The target was the Mrr-like N-terminal domain-containing restriction system protein from Mesorhizobium, possibly a single domain of it. Its site spanned helices, strands and loops and carried several arginines.

Target sequence: MRTLEYDLIMPALKILADSEHPETGMTTAELAKKLREQIKPTAEDREPLQGRKDDRLSQVIRNLVSHRTLERRGLATYYKNPLTGRGHYRLTAMGNRTLSEARNDR

Starting minibinder, 64 residues: MSEKEKNEELVNFLEDAVARFTAFKDKVLSLLKKSGAGNEEEIKEILDKYHNELWRAFEEADEQ

Predicted structure:
Amino acid sequence: MRTLEYDLIMPALKILADSEHPETGMTTAELAKKLREQIKPTAEDREPLQGRKDDRLSQVIRNLVSHRTLERRGLATYYKNPLTGRGHYRLTAMGNRTLSEARNDR
Amino acid sequence: MSEKEKNEELVNFLEDAVARFTAFKDKVLSLLKKSGAGNEEEIKEILDKYHNELWRAFEEADEQ
């Protein structure tokens, strides 16, 4: 019973949609940070990685961001901001629709 | 060149290193899975350990 990468998709879409500048998106580091802040870890998620302060939840979050899971699913795009050189994610039209449908289907 | 500009270069380098290592990890694990070698999980844990170390360095530099 631990958080899987798949479980983070909808929370990640919400974080991107709620960002201060959704049209330009959010840096990869900030997305990972906000996911860590918002996901309630299970006992298994809190299992420490050996000799570190990191845990299994941190590993799953980093895998989501690094694998570009949102981009592979067509829900967000990765791009480098030309002014800063930093990688960003921003929602695609499909990502926005997916989030809206989840909120409205009730 | 200011210290902030040097740190931005470090952050960009580490972000790229994380991306390149992620691609490397995925390729290695894909090849192991196709080969049926049987040690895929052990190798994955080793690769994940280094992936997390790079991520932490990236995060620490970004926080400066």
């Amino acid at each position: 019973m631990r958080t899987l990468e798949y479980d983070l998709i909808m929370p990640a879409l919400k974080i991107l949609a709620d960002s201060e500048h959704p049209e330009t998106g959010m840096t990869t580091a900030e997305l990972a940070k906000k996911l860590r802040e918002q996901i309630k870890p299970t006992a298994e998620d809190r299992e420490p990685l050996q000799g570190r302060k990191d845990d299994r939840l941190s590993q799953v979050i980093r895998n989501l961001v690094s694998h570009r899971t949102l981009e592979r699913r067509g829900l967000a795009t990765y791009y480098k901001n030309p002014l800063t050189g930093r990688g960003h994610y921003r929602l695609t039209a499909m990502g926005n629709r997916t989030l809206s449908e989840a909120r409205n289907d009730r | 060149m200011s210290e902030k500009e040097k740190n931005e270069e470090l952050v960009n380098f580490l972000e790229d290193a994380v991306a390149r290592f992620t691609a490397f990890k995925d390729k290695v694990l894909s090849l192991l899975k196709k080969s049926g070698a049987g040690n895929e999980e052990e190798i994955k844990e080793i690769l994940d350990k280094y992936h997390n170390e790079l991520w932490r360095a990236f995060e620490e530099a970004d926080e400066q």

The binder met this site with two helices. All structures and outcomes here came from model predictions, not experiments. Each mutant was built on and compared with the best design so far, called the template.

The predicted binding call for D26N+N52W was a large loss. In the template, D26 on helix 1 hydrogen-bonded to target H67, and N52 on helix 2 to target R62. Tryptophan may have been too bulky there, but the mutant could not be placed reliably on the target.

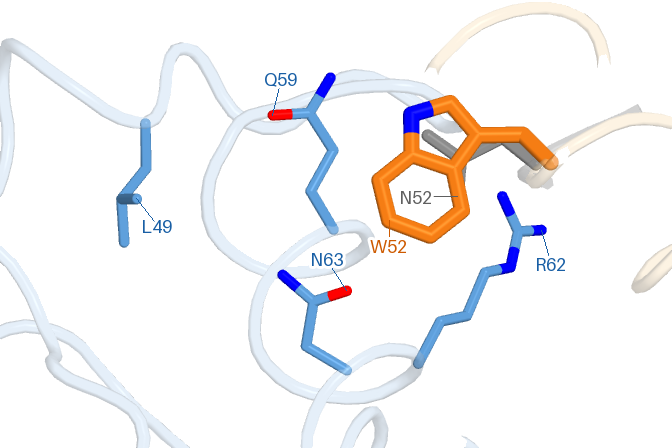
Binder N52W, with the old side chain gray, the new one orange, and target L49, Q59, R62 and N63 blue. In every panel, a dashed line is a polar contact in that particular model; some don't hold up in repeat predictions, and the text doesn't count them.

With E15N+D48L+E53D in place, the target was predicted to be engaged far more weakly. Binder E15 had hydrogen-bonded to target T28 and the G87 backbone and paired with R86, a network that shorter, neutral asparagine probably could not span. Leucine could not replace binder D48's hydrogen bond to target Q59, while binder E53 had lacked a steady partner.

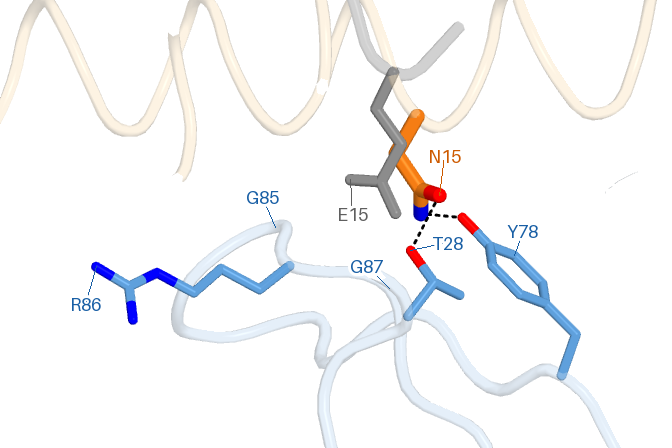
Binder E15N with target T28, Y78, R86 and G87.

For E15D+R56A+F58Y, predicted binding weakened. Aspartate kept binder E15's charge with less reach, alanine removed the side chain that paired with target D54, and tyrosine added a hydroxyl to the ring resting on target A29. No dependable complex emerged to separate these effects.

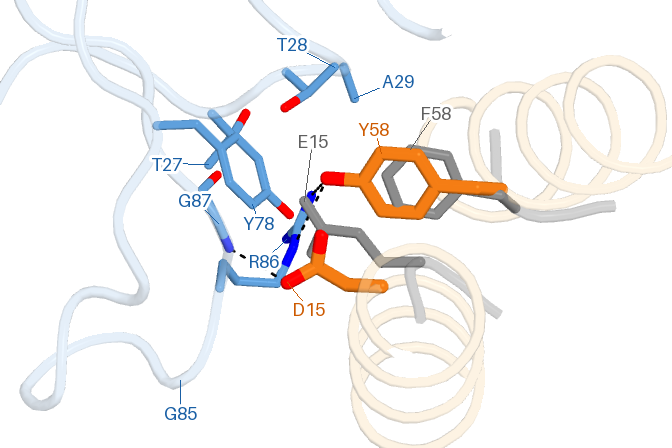
Binder E15D+F58Y with target T28, A29, R86 and G87.

Modelling D26P+E59Q suggested much poorer binding. Proline probably distorted helix 1 where it met target H67, and glutamine removed the charge behind binder E59's salt bridge to target R62.

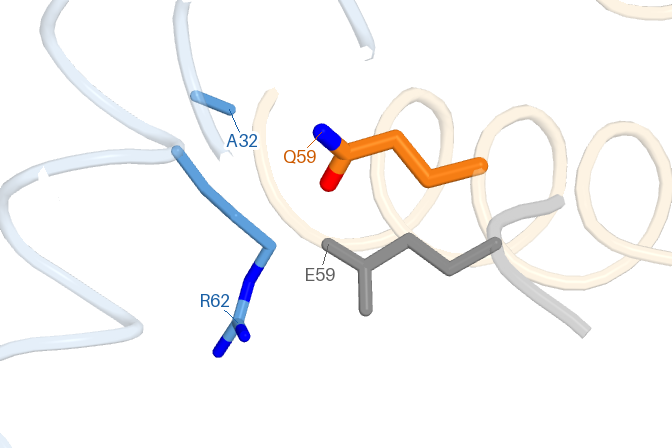
Binder E59Q with target A32 and R62.

The computed call for E15N+W55Y was a heavy loss. Binder W55 had lain against target A32, R62 and V65 and hydrogen-bonded to S66. Tyrosine offered a smaller ring, but losing the helix 1 glutamate could also have explained the result.

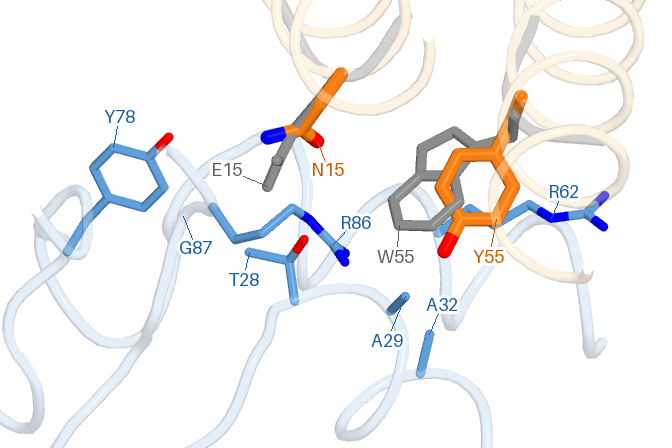
Binder E15N+W55Y laid onto the template's pose, with target T28, A32, R62 and R86.

With V11D+R56N, modelled engagement fell far below the template's. Binder V11 had rested against target R86, and R56 had paired with target D54. Aspartate might have attracted R86, but it gave up a nonpolar surface, and both new residues tend to favor helices less.

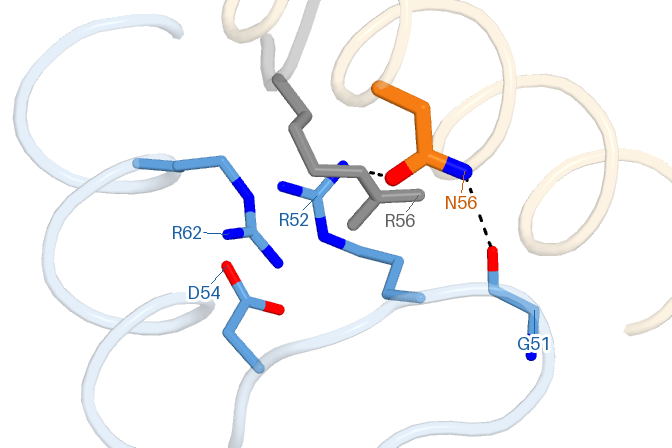
Binder R56N with target R52, D54 and R62.

D48R+D62N left predicted binding greatly weakened. Both substitutions removed acids from helix 2, where D48 had bonded to target Q59 and D62 had paired with target R86. A more positive binder plausibly suited this arginine-rich surface poorly.

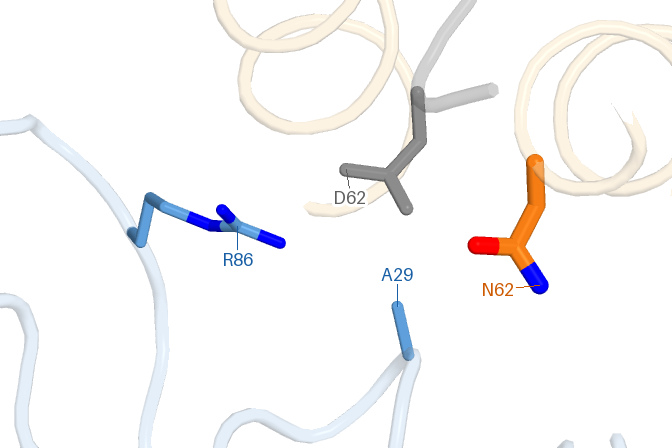
Binder D62N with target A29 and R86.

The prediction for E15T+H51T pointed to far poorer binding. Threonine, short and branched, was probably unable to reach either binder E15's partners around target T28 or binder H51's hydrogen-bond partner, target S66.

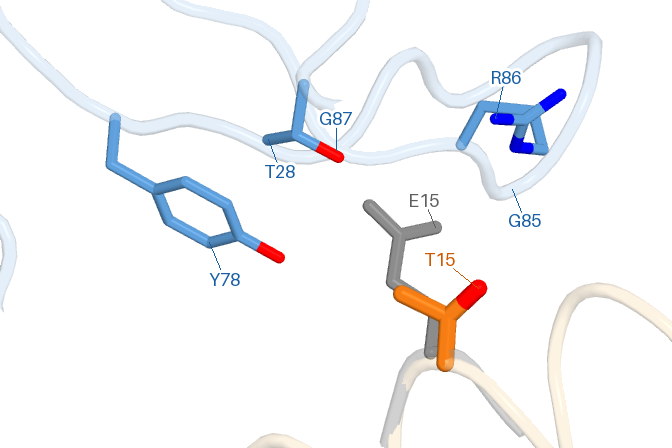
Binder E15T laid onto the template's pose, with target T28, R86 and G87.

The call for K25L+D48N+R56Y was a large predicted loss. Leucine could not reproduce binder K25's hydrogen bond to target N63, nor tyrosine the salt bridge to target D54, and asparagine neutralized the residue facing target Q59. The mutant's placement was too uncertain to single out a cause.

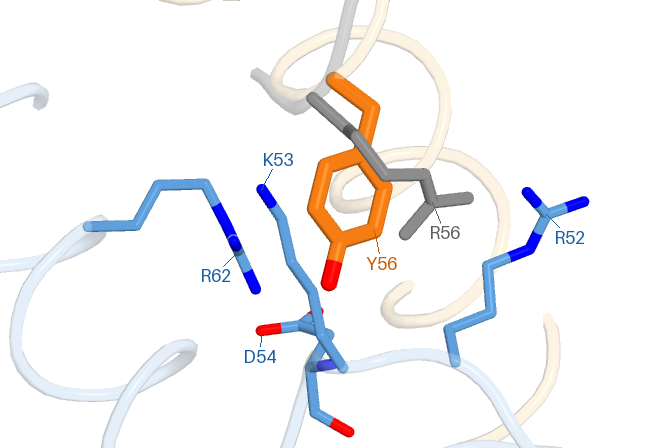
Binder R56Y with target R52, K53, D54 and R62.

Carrying D26E+E59H, the binder was expected to engage the target much less well. The acid facing target H67 grew longer, while the acid paired with target R62 became a mostly neutral ring, probably at the cost of that salt bridge.

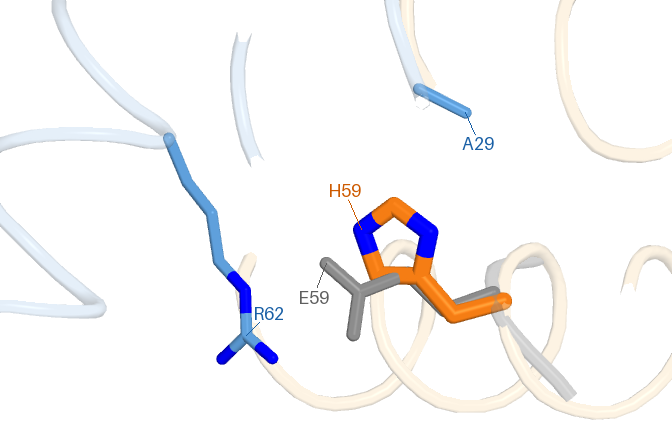
Binder E59H laid onto the template's pose, with target A29 and R62.

For D16E+F58W, computed binding weakened sharply. Binder D16 had formed a salt bridge with target K80, and F58 had sat against target A29. Both substitutions kept the chemical class but added size, suggesting limited room at one or both positions.

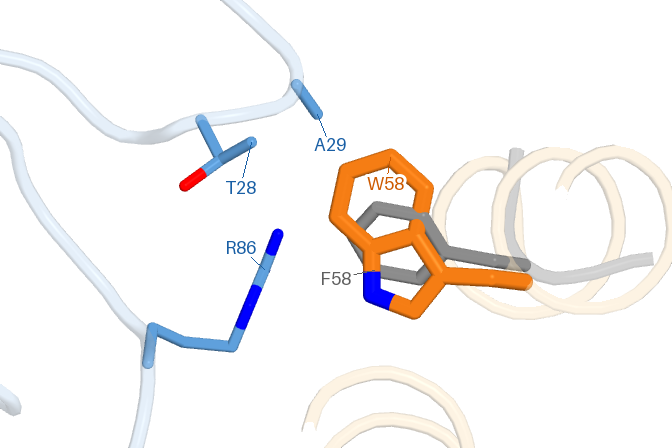
Binder F58W with target T28, A29 and R86.

Modelling V11D+W55D indicated much poorer binding. Acids replaced the binder's nonpolar contacts with target R86 and with the A32, R62 and V65 patch. Nearby positive charge apparently did not make up for the lost packing.

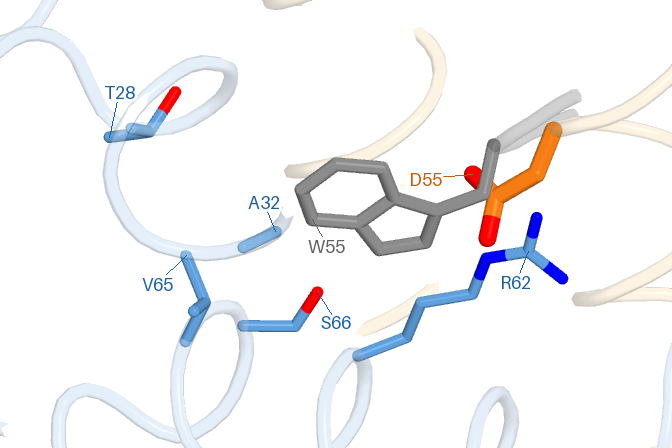
Binder W55D laid onto the template's pose, with target A32, R62, V65 and S66.

The predicted call for D48Q+E53D was a large gain, and this mutant replaced the starting design as the template. Binder Q48 still lay against target Q59, without the old hydrogen bond, while D53 came near the like-charged target D54. Along helix 2, H51 gained packing against target R62, and N52 against target Q59. On helix 1, K25 switched its hydrogen bond from target N63 to H67, and D26 lost its bond to that histidine. Closer seating of helix 2, helped by glutamine's preference for helices, was a possible reason, though the contacts did not clearly explain so large a gain.

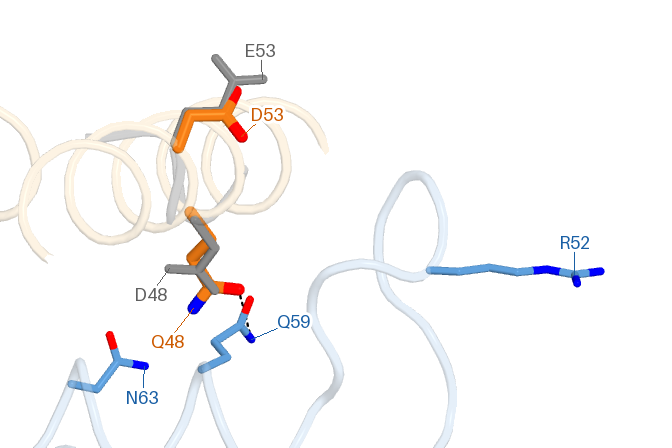
Binder D48Q+E53D with target R52, Q59 and N63.

With N52D+W55F+R56D in place, the target was predicted to be engaged better, and all three substitutions were carried forward. Binder D52 kept a hydrogen bond to target Q59, turned the one to R62 into a salt bridge, and added packing and a backbone hydrogen bond with target R52. Binder F55 stayed against target R62 and V65 but gave up A32 and S66. Binder D56 exchanged a salt bridge with target D54 for one with target R52, although D54 remained close by.

Elsewhere, binder E8 took over E15's salt bridge to target R86, and E15 gained a hydrogen bond to target Y78. Binder K49 shifted from target Q50 to G51, and K25 let go of target H67. Matching acids to the target's arginines probably helped, but no substitution was tested alone.

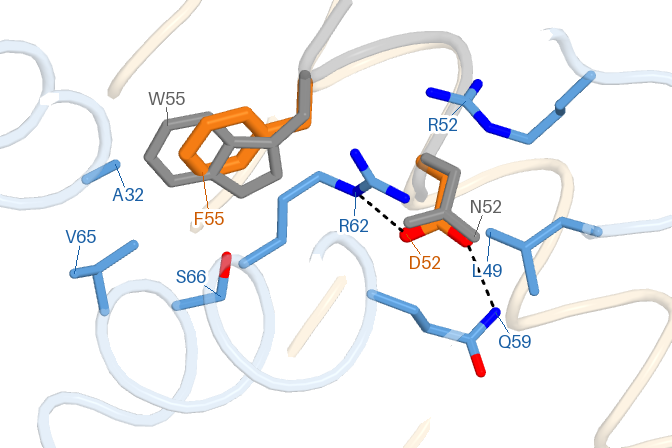
Binder N52D+W55F with target R52, Q59, R62 and V65.

For T22G+D26M+F55W, predicted binding weakened greatly. Binder W55 regained its hydrogen bond to target S66, and M26 settled against target H67, which D26 had only grazed. However, G22 kept little of threonine's contact with target S66. That lost packing and glycine's flexibility within helix 1 may have outweighed the added contacts.

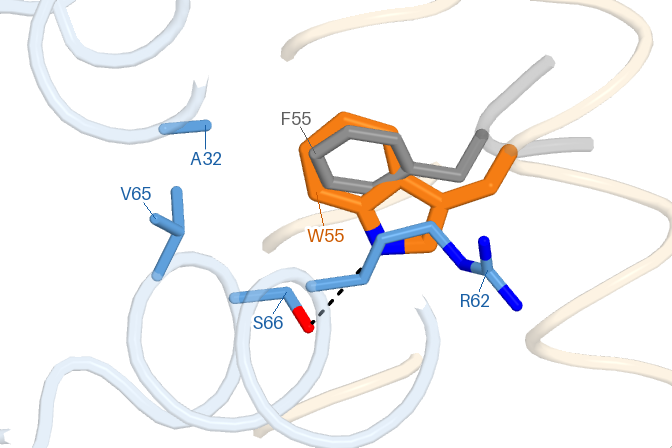
Binder F55W with target A32, R62, V65 and S66.

Modelling Q48L+D56E suggested poorer binding. Binder L48 still touched target Q59 but lacked the hydrogen bond to target N63 that Q48 made in this template. Binder E56 kept the salt bridge to target R52 and no longer crowded D54, while binder K25 and D26 gained bonds to target H67. Losing the N63 bond, along with binder K49's contact with target G51, may have mattered more.

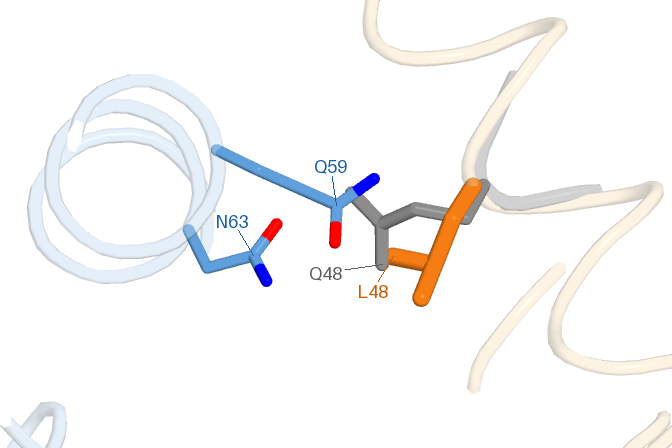
Binder Q48L with target Q59 and N63.

The computed call for E15L+Q48H was a large loss. Leucine could not supply binder E15's hydrogen bonds to target T28, Y78 and the G87 backbone, and histidine may have fitted target Q59 and N63 less well than glutamine. The mutant found no convincing position on the target.

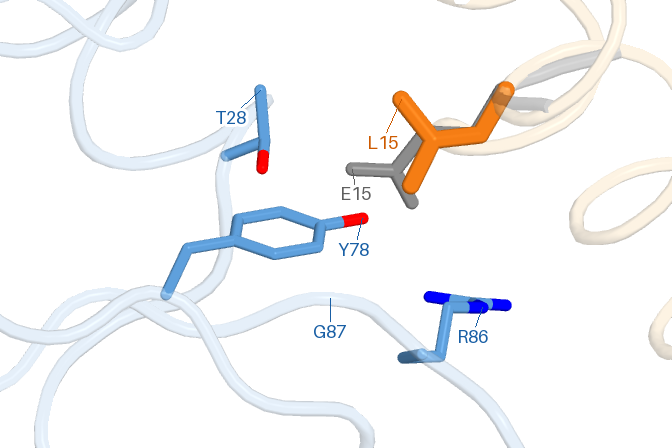
Binder E15L laid onto the template's pose, with target T28, Y78, R86 and G87.

The best design overall carried D48Q+N52D+E53D+W55F+R56D, all on helix 2. It had a confidently modelled interface and was predicted to bind far better than the start.

Final sequence: MSEKEKNEELVNFLEDAVARFTAFKDKVLSLLKKSGAGNEEEIKEILQKYHDDLFDAFEEADEQ

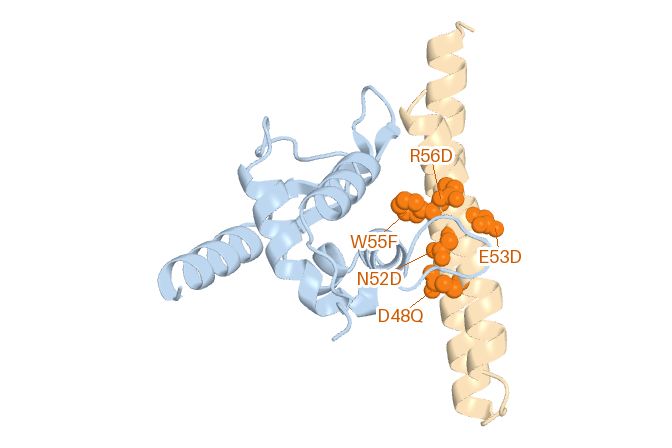
The final complex, with the target pale blue, the binder pale orange, and side chains that differ from the start as orange spheres.

Taken together, the predictions favored an acidic helix 2 facing the target's arginines: binder D52 with R62, D53 and D56 with R52, E59 with R36, and D62 with R86. Among those acids, they favored glutamine at binder position 48 for target Q59 and N63, and an aromatic ring at 55 for target R62 and V65. Binder H51 against target S66 and F58 against target T28 and A29 completed that face.

On helix 1, the favored design kept a full-length glutamate at 15 for target T28, Y78 and G87, and acids at 8 and 16 for target R86 and K80. It also kept V11 against target R86, N12 at the target T84 backbone, and T22 against target S66. The predictions went against every mutant that replaced binder E15, removed the acid at 59 or 62, enlarged F58, put aspartate at 11 or 55, or introduced proline or glycine into helix 1. Because substitutions always came in combination, each of these preferences remained an inference.